Changes to an antibody Fv modeled against a DUF1488 family protein

The starting design is an antibody Fv that sets loops from both chains against the strands, loops and a helical patch of a DUF1488 family protein from Paraburkholderia tropica. All structures and binding effects are computed, and none has been tested by experiment. Numbering is sequential along each chain.

Target: MLISFPADPLPQVNRRVLSFYVLVDSVDIVCEISFEALEDHFGVNTRSGQSVVDAFHAHREEFASLVGHTVSHRLHGRRCQIFSRDIVYARAERHA

Starting design: VH: EVQLVESGGGLVQPDGSLRLSCAVSGYSSGSSIPINWIRQTPGKGLEWVASVDTKDFEQYNPSVKGRITISRDGSKNTFYLQMNSLRAEDTAVYYCAKDGDGFTLTGFDVWGQGTLVTVSS VL: DIQLTQSPSSLSASVGDRVTITCRASKSYPPGVDLLINWYQQKPGRAPKLLIYATSNLQSGVPSRFSGSGSGTHFTLTISSLQPEDFATYYCQQDENLPHTFGQGTKVEIK

Co-folded model of the target and the binder:
């Protein structure tokens, strides 16, 4: 499975969700992660959209790994919603 | 049973200021709800203006950024839209509306009745 | 920005007619991911009322004669058998991308 982040579209924040775009085996997917999950598992300051986007870029490798563990069971159409339990599971898999 | 009521509309001169209020009722917890302001004119239809979420994250339409500020009071049951440097194109009915429930985007499921802002020349 | 264009801008219909309203988005974003569209009904002097969210989901309390469908950049609202209370203006909306945008509206009038 080849996972990459395209240069465009850029990640965006809408309401309580960070949306970021990923190529999985050359297929475009939109991934969504809640502000709650970002705060709880990445310590993200969600006071501004820029701080959330900056945190995404600071954690790019972990987000790539998370997509790799999640897409096989969270993908519905071209959308992948990532929940807190997916983060916990993905981190546990790395250390099992 | 959530209800939203706007107030504070009226006649204002160009380059003037006005503060709109959105009172929320029927909400049983002390938590805030996510609120949007949408305005409507006969010429431009419906236009989303601004939002604030349950964590005080504010977002604005670029068309109004720098002139309009959304906020809430400390009790989290009243929301404000502060409008400065008003122009004729800001004349509209202003609605507050809440996001639908859930994780994904679900439209605006509850709206107030609207308050009219008129900017006279 | 994603521009939404409705057609027709207005129509005249009789009670019992099947009515279809189209909404076209200026782009899908990214390519290959369907845009999600909401539909609202508005009567004169009243706020919009949500009918359909995320393209095809019927909002609670909305009659089943309303349905939504579409994919890519082409979406429709259908009223299967028009009722007297359905004469109103209908708006499509996207709330997936900022700024959130609305179509210009479609007025459904009595014939």

Heavy F57 lies against target V13, F35 and R47 through G49, and heavy F103 against target E32, S34 and Q81. Light Y29 and P30 meet target P9. Salt bridges join heavy K55 to target E39, light E96 to target R79, and both heavy D99 and light D95 to target R15. Each mutant is made from and compared with the working design, the best so far.

Light P31L with light G32H leaves computed binding about the same. The histidine rests against target D28, where glycine only grazed target R78, while the leucine gives up proline's faint contacts with both. Neither change is kept.

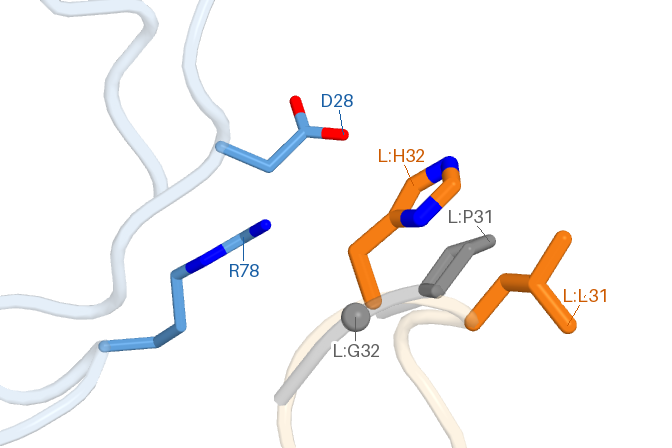
Light P31L and G32H beside target D28 and R78, with old side chains gray, new ones orange and target residues blue. Dashes in these pictures mark polar contacts in a single prediction; the description keeps to bonds found in a majority of the models.

Heavy L105E gives a predicted gain and enters the working design. The leucine brushed target N14 and R15, and the glutamate makes no lasting contact, so the benefit may be indirect. Heavy S32 now meets target R16, heavy D56 pairs with target R47, and the heavy G102 backbone hydrogen-bonds to target R15, which loses its salt bridge to heavy D99.

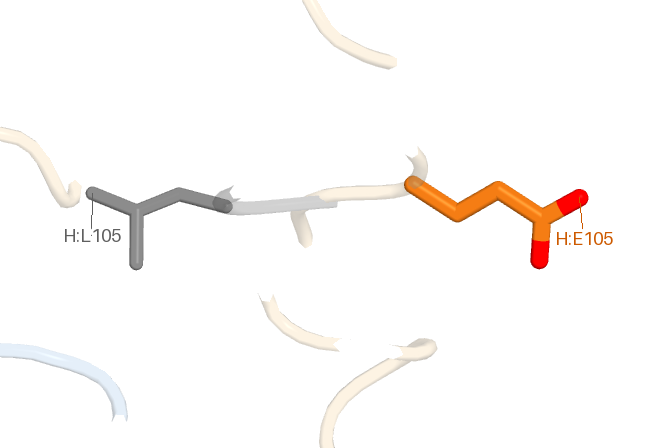
Heavy L105E, with the old binder laid onto the new pose and no target residue near enough to draw.

With heavy T104G, computed binding goes down. Glycine trades threonine's contact with target F83 for a backbone hydrogen bond to target R15. The heavy D99 salt bridge returns, but the recent contacts of heavy S32, D56 and G102 disappear, apparently an unfavorable exchange. The working design stands.

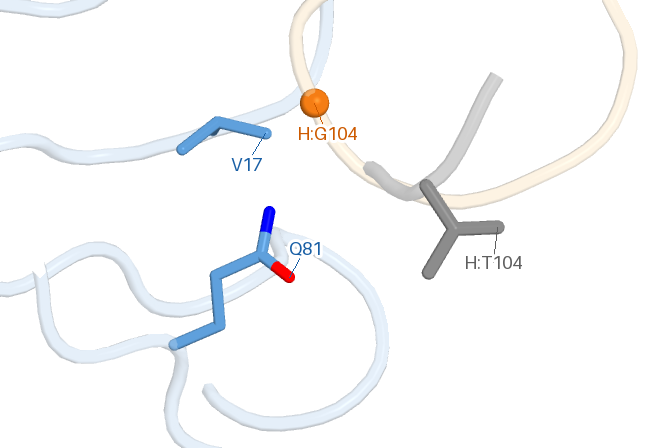
Heavy T104G near target V17 and Q81, with the old binder laid onto the new pose.

Pairing heavy T104G with heavy T106Y brings a predicted loss. Heavy Y106 hydrogen-bonds to target E32, whereas threonine only skimmed target R15. That bond seems insufficient to offset the same losses at target F83 and at heavy S32, D56 and G102, and the pair is dropped.

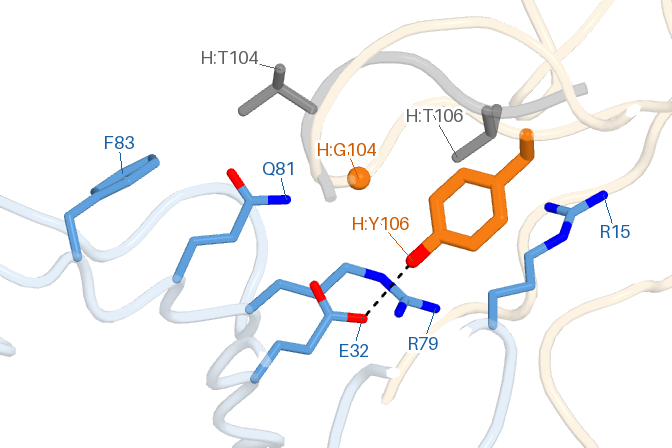
Heavy T104G and T106Y with target R15, E32, R79, Q81 and F83.

Pairing heavy T104G with light P30F brings a predicted gain, and both changes carry forward. The phenylalanine retains proline's contacts with target P9 and Y21 and extends across target Q12, S19 and V30. Since heavy T104G alone is unfavorable in the same background, the gain probably comes from the aromatic ring covering this partly nonpolar strand surface.

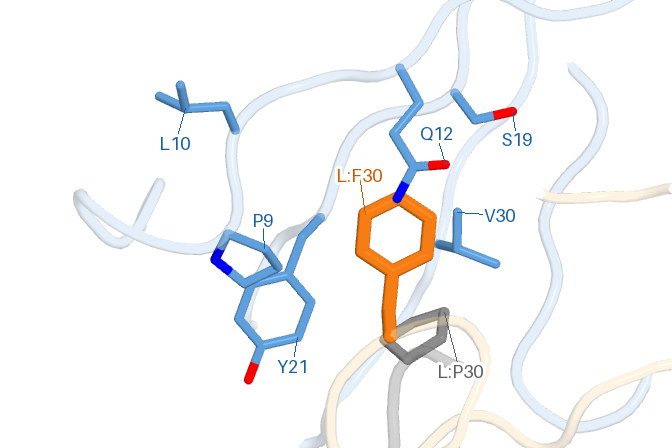
Light P30F with target P9, L10, Q12, S19, Y21 and V30.

For light G32N with light H100Y, computed binding goes up, making this mutant the working design. Asparagine turns glycine's glancing approach to target D28 into close contact and a hydrogen bond. Tyrosine lies against target N14 in place of histidine's hydrogen bond. Heavy S32 and P34 also engage target R16. The contributions of the two changes cannot be separated.

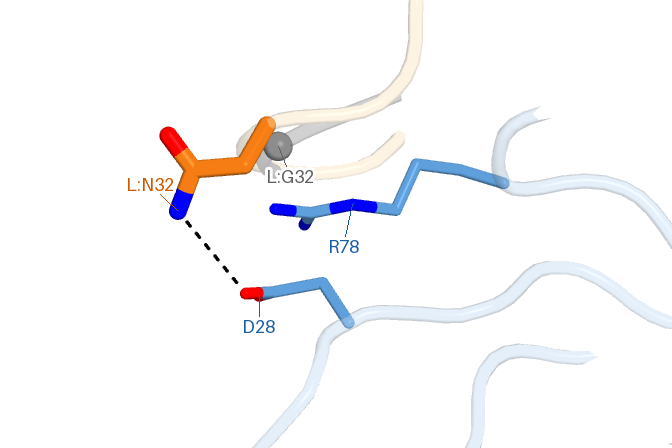
Light G32N with target D28 and R78.

Light Y29L produces a predicted loss and is set aside. Tyrosine covered target P9, L10 and Q12, hydrogen-bonding to the L10 backbone and to Q12. Leucine touches only Q12, and its side chain cannot form hydrogen bonds, which may explain the loss. Heavy S32 and P34 also release target R16.

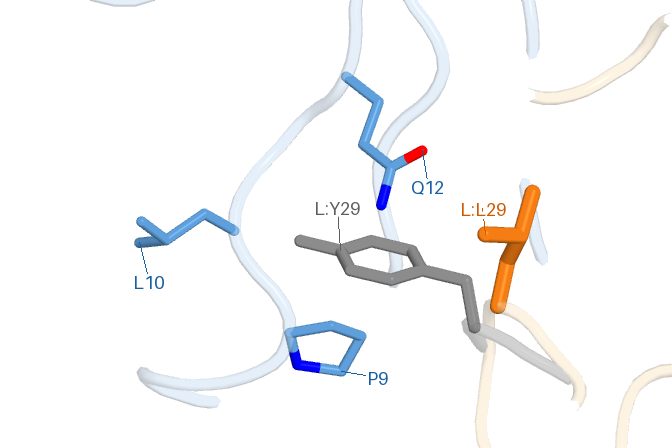
Light Y29L with target P9, L10 and Q12.

Heavy S32Y lowers computed binding, so serine stays. Its small hydroxyl side chain hydrogen-bonds to target R16 and E36, while tyrosine finds no stable partner. The ring is probably too large to place its hydroxyl in the same spot.

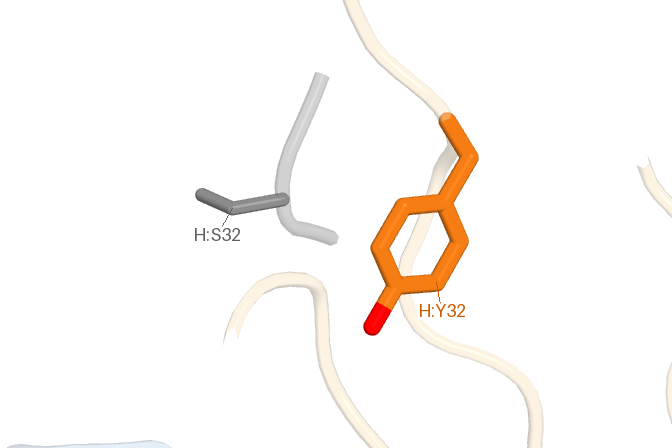
Heavy S32Y, with the old binder laid onto the new pose and no target residue near enough to draw.

The mutant carrying heavy D99P and light L36I shows a predicted loss and is not retained. Isoleucine meets target R79 as leucine did, and proline removes only a marginal contact with target R15. These local differences explain little. Proline may reshape the heavy loop, and heavy S32 and P34 lose target R16, but neither change is tested alone.

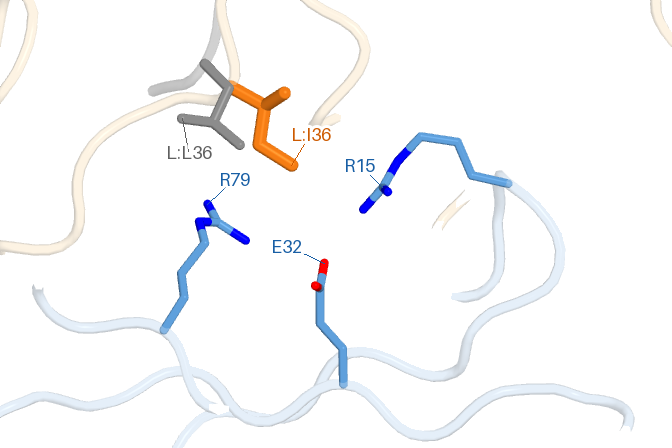
Light L36I with target R15, E32 and R79.

Heavy F57L with light Y29N leaves computed binding essentially level, and the working design stands. Leucine keeps target F35 and S48, loses V13 and G49, and adds R47. Asparagine gives up tyrosine's broad coverage but preserves a hydrogen bond to target Q12. Set beside light Y29L, this suggests that the bond matters more than the ring, although the heavy change could be compensating.

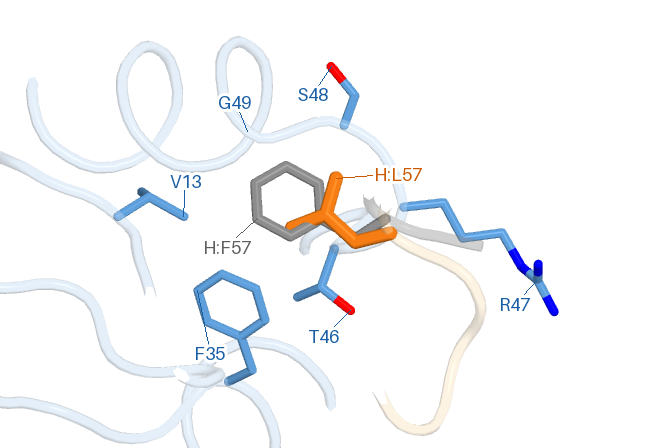
Heavy F57L with target V13, F35, T46, R47, S48 and G49.

When heavy S32Q is combined with light Y29M, computed binding goes down. Glutamine, though polar, fails to reproduce serine's bonds to target R16 and E36. Methionine touches target Q12 but lacks tyrosine's hydrogen bonds and its reach to target P9 and L10. Either change could be responsible, and both are discarded.

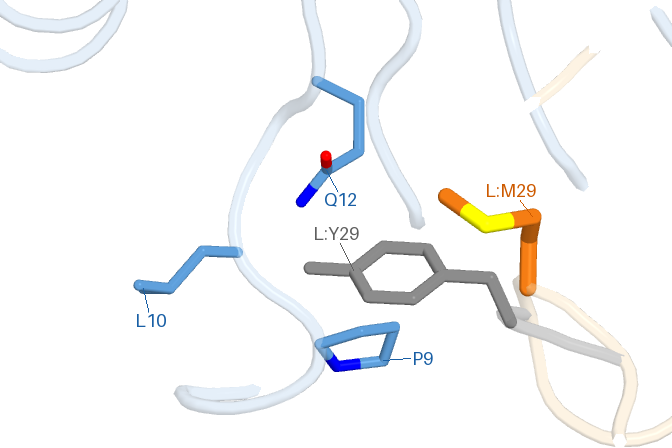
Light Y29M with target P9, L10 and Q12.

Heavy F103M makes no appreciable difference to predicted binding and is not adopted. Methionine covers target V17, E32, I33, Q81 and F83 as phenylalanine did, adding target S34 and a backbone hydrogen bond to target R15. A flexible hydrophobic chain appears to serve this patch about as well as a ring.

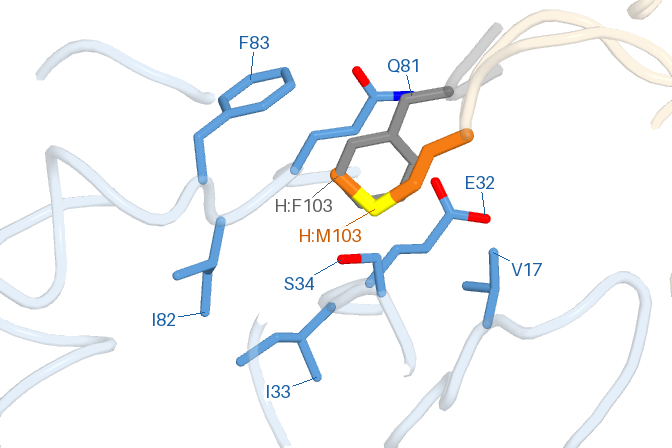
Heavy F103M with target V17, E32, I33, S34, Q81, I82 and F83.

Heavy D53E with light P31L causes a large predicted loss, and neither is kept. The longer glutamate retains the charge but abandons aspartate's salt bridge to target R16, turning to target N14 and the R15 backbone. Heavy S32 loses target R16 too. Leucine forfeits the contacts that light P31 now makes with target P9 and Y21. Light P31L was tolerated alongside G32H, but proline then contributed little contact, so the loss cannot be assigned to heavy D53E alone.

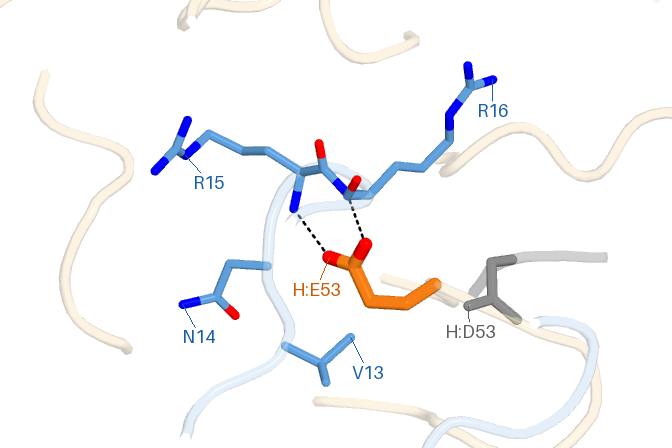
Heavy D53E near target V13, N14, R15 and R16, with the old binder laid onto the new pose.

With heavy F103W, computed binding goes down, and phenylalanine remains. Tryptophan keeps the old contacts, adds target S34 and I82, and hydrogen-bonds to target E32. The contacts do not explain the loss, though the larger ring may fit with some strain.

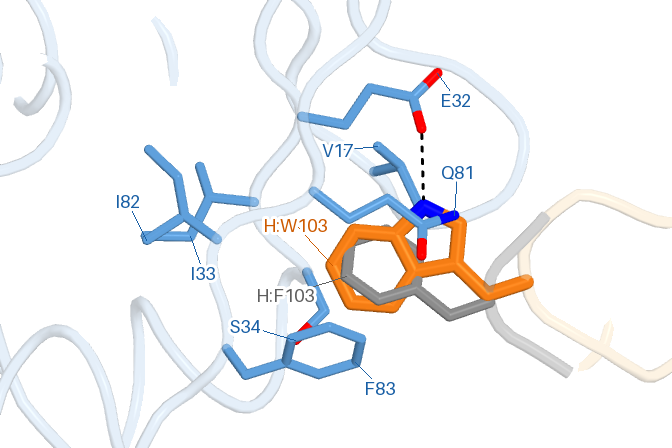
Heavy F103W with target V17, E32, I33, S34, Q81, I82 and F83.

Heavy F57A with light L98V yields a predicted loss and is set aside. Alanine gives up the ring's contacts with target V13, F35, S48 and G49 and merely grazes target R47. Light residue 98 stays peripheral, shifting from target Q12 and V13 to N14. Lost hydrophobic bulk at heavy 57 is the likelier cause, although it is not isolated.

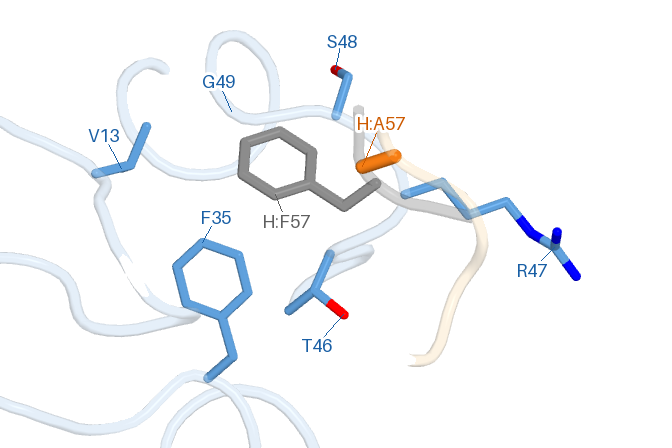
Heavy F57A with target V13, F35, T46, R47, S48 and G49.

The best design overall carries heavy T104G and L105E with light P30F, G32N and H100Y. It shows a large predicted gain over the start, and its interface is modeled with confidence.

Final design: VH: EVQLVESGGGLVQPDGSLRLSCAVSGYSSGSSIPINWIRQTPGKGLEWVASVDTKDFEQYNPSVKGRITISRDGSKNTFYLQMNSLRAEDTAVYYCAKDGDGFGETGFDVWGQGTLVTVSS VL: DIQLTQSPSSLSASVGDRVTITCRASKSYFPNVDLLINWYQQKPGRAPKLLIYATSNLQSGVPSRFSGSGSGTHFTLTISSLQPEDFATYYCQQDENLPYTFGQGTKVEIK

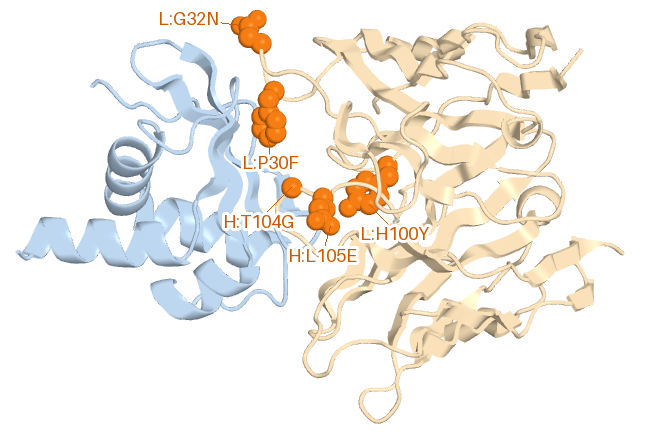
The whole final complex, with the target pale blue, the binder pale orange and side chains that differ from the start as orange spheres.

Against this target, the predictions favor hydrophobic coverage of three patches. Light 30 suits an aromatic ring spanning target P9, Y21 and V30. Heavy 57 suits phenylalanine, or possibly leucine, against target F35, and heavy 103 suits phenylalanine or methionine against target V17, I33 and F83.

Around these patches, they favor polar groups of suitable reach: heavy S32 and D53 at target R16, a hydrogen-bonding side chain at light 29 for target Q12, and light N32 at target D28 together with light Y100 at target N14. Salt bridges from heavy K55 to target E39 and light E96 to target R79 appear in both the starting and final designs, and glutamate is preferred to leucine at heavy 105 despite making no direct contact. The predictions argue against longer side chains at heavy 32, nonpolar replacements at light 29 and tryptophan at heavy 103. With less certainty, because the changes came in pairs, they also disfavor alanine at heavy 57, glutamate at heavy 53, proline at heavy 99 and replacing light P31 once it rests against the target.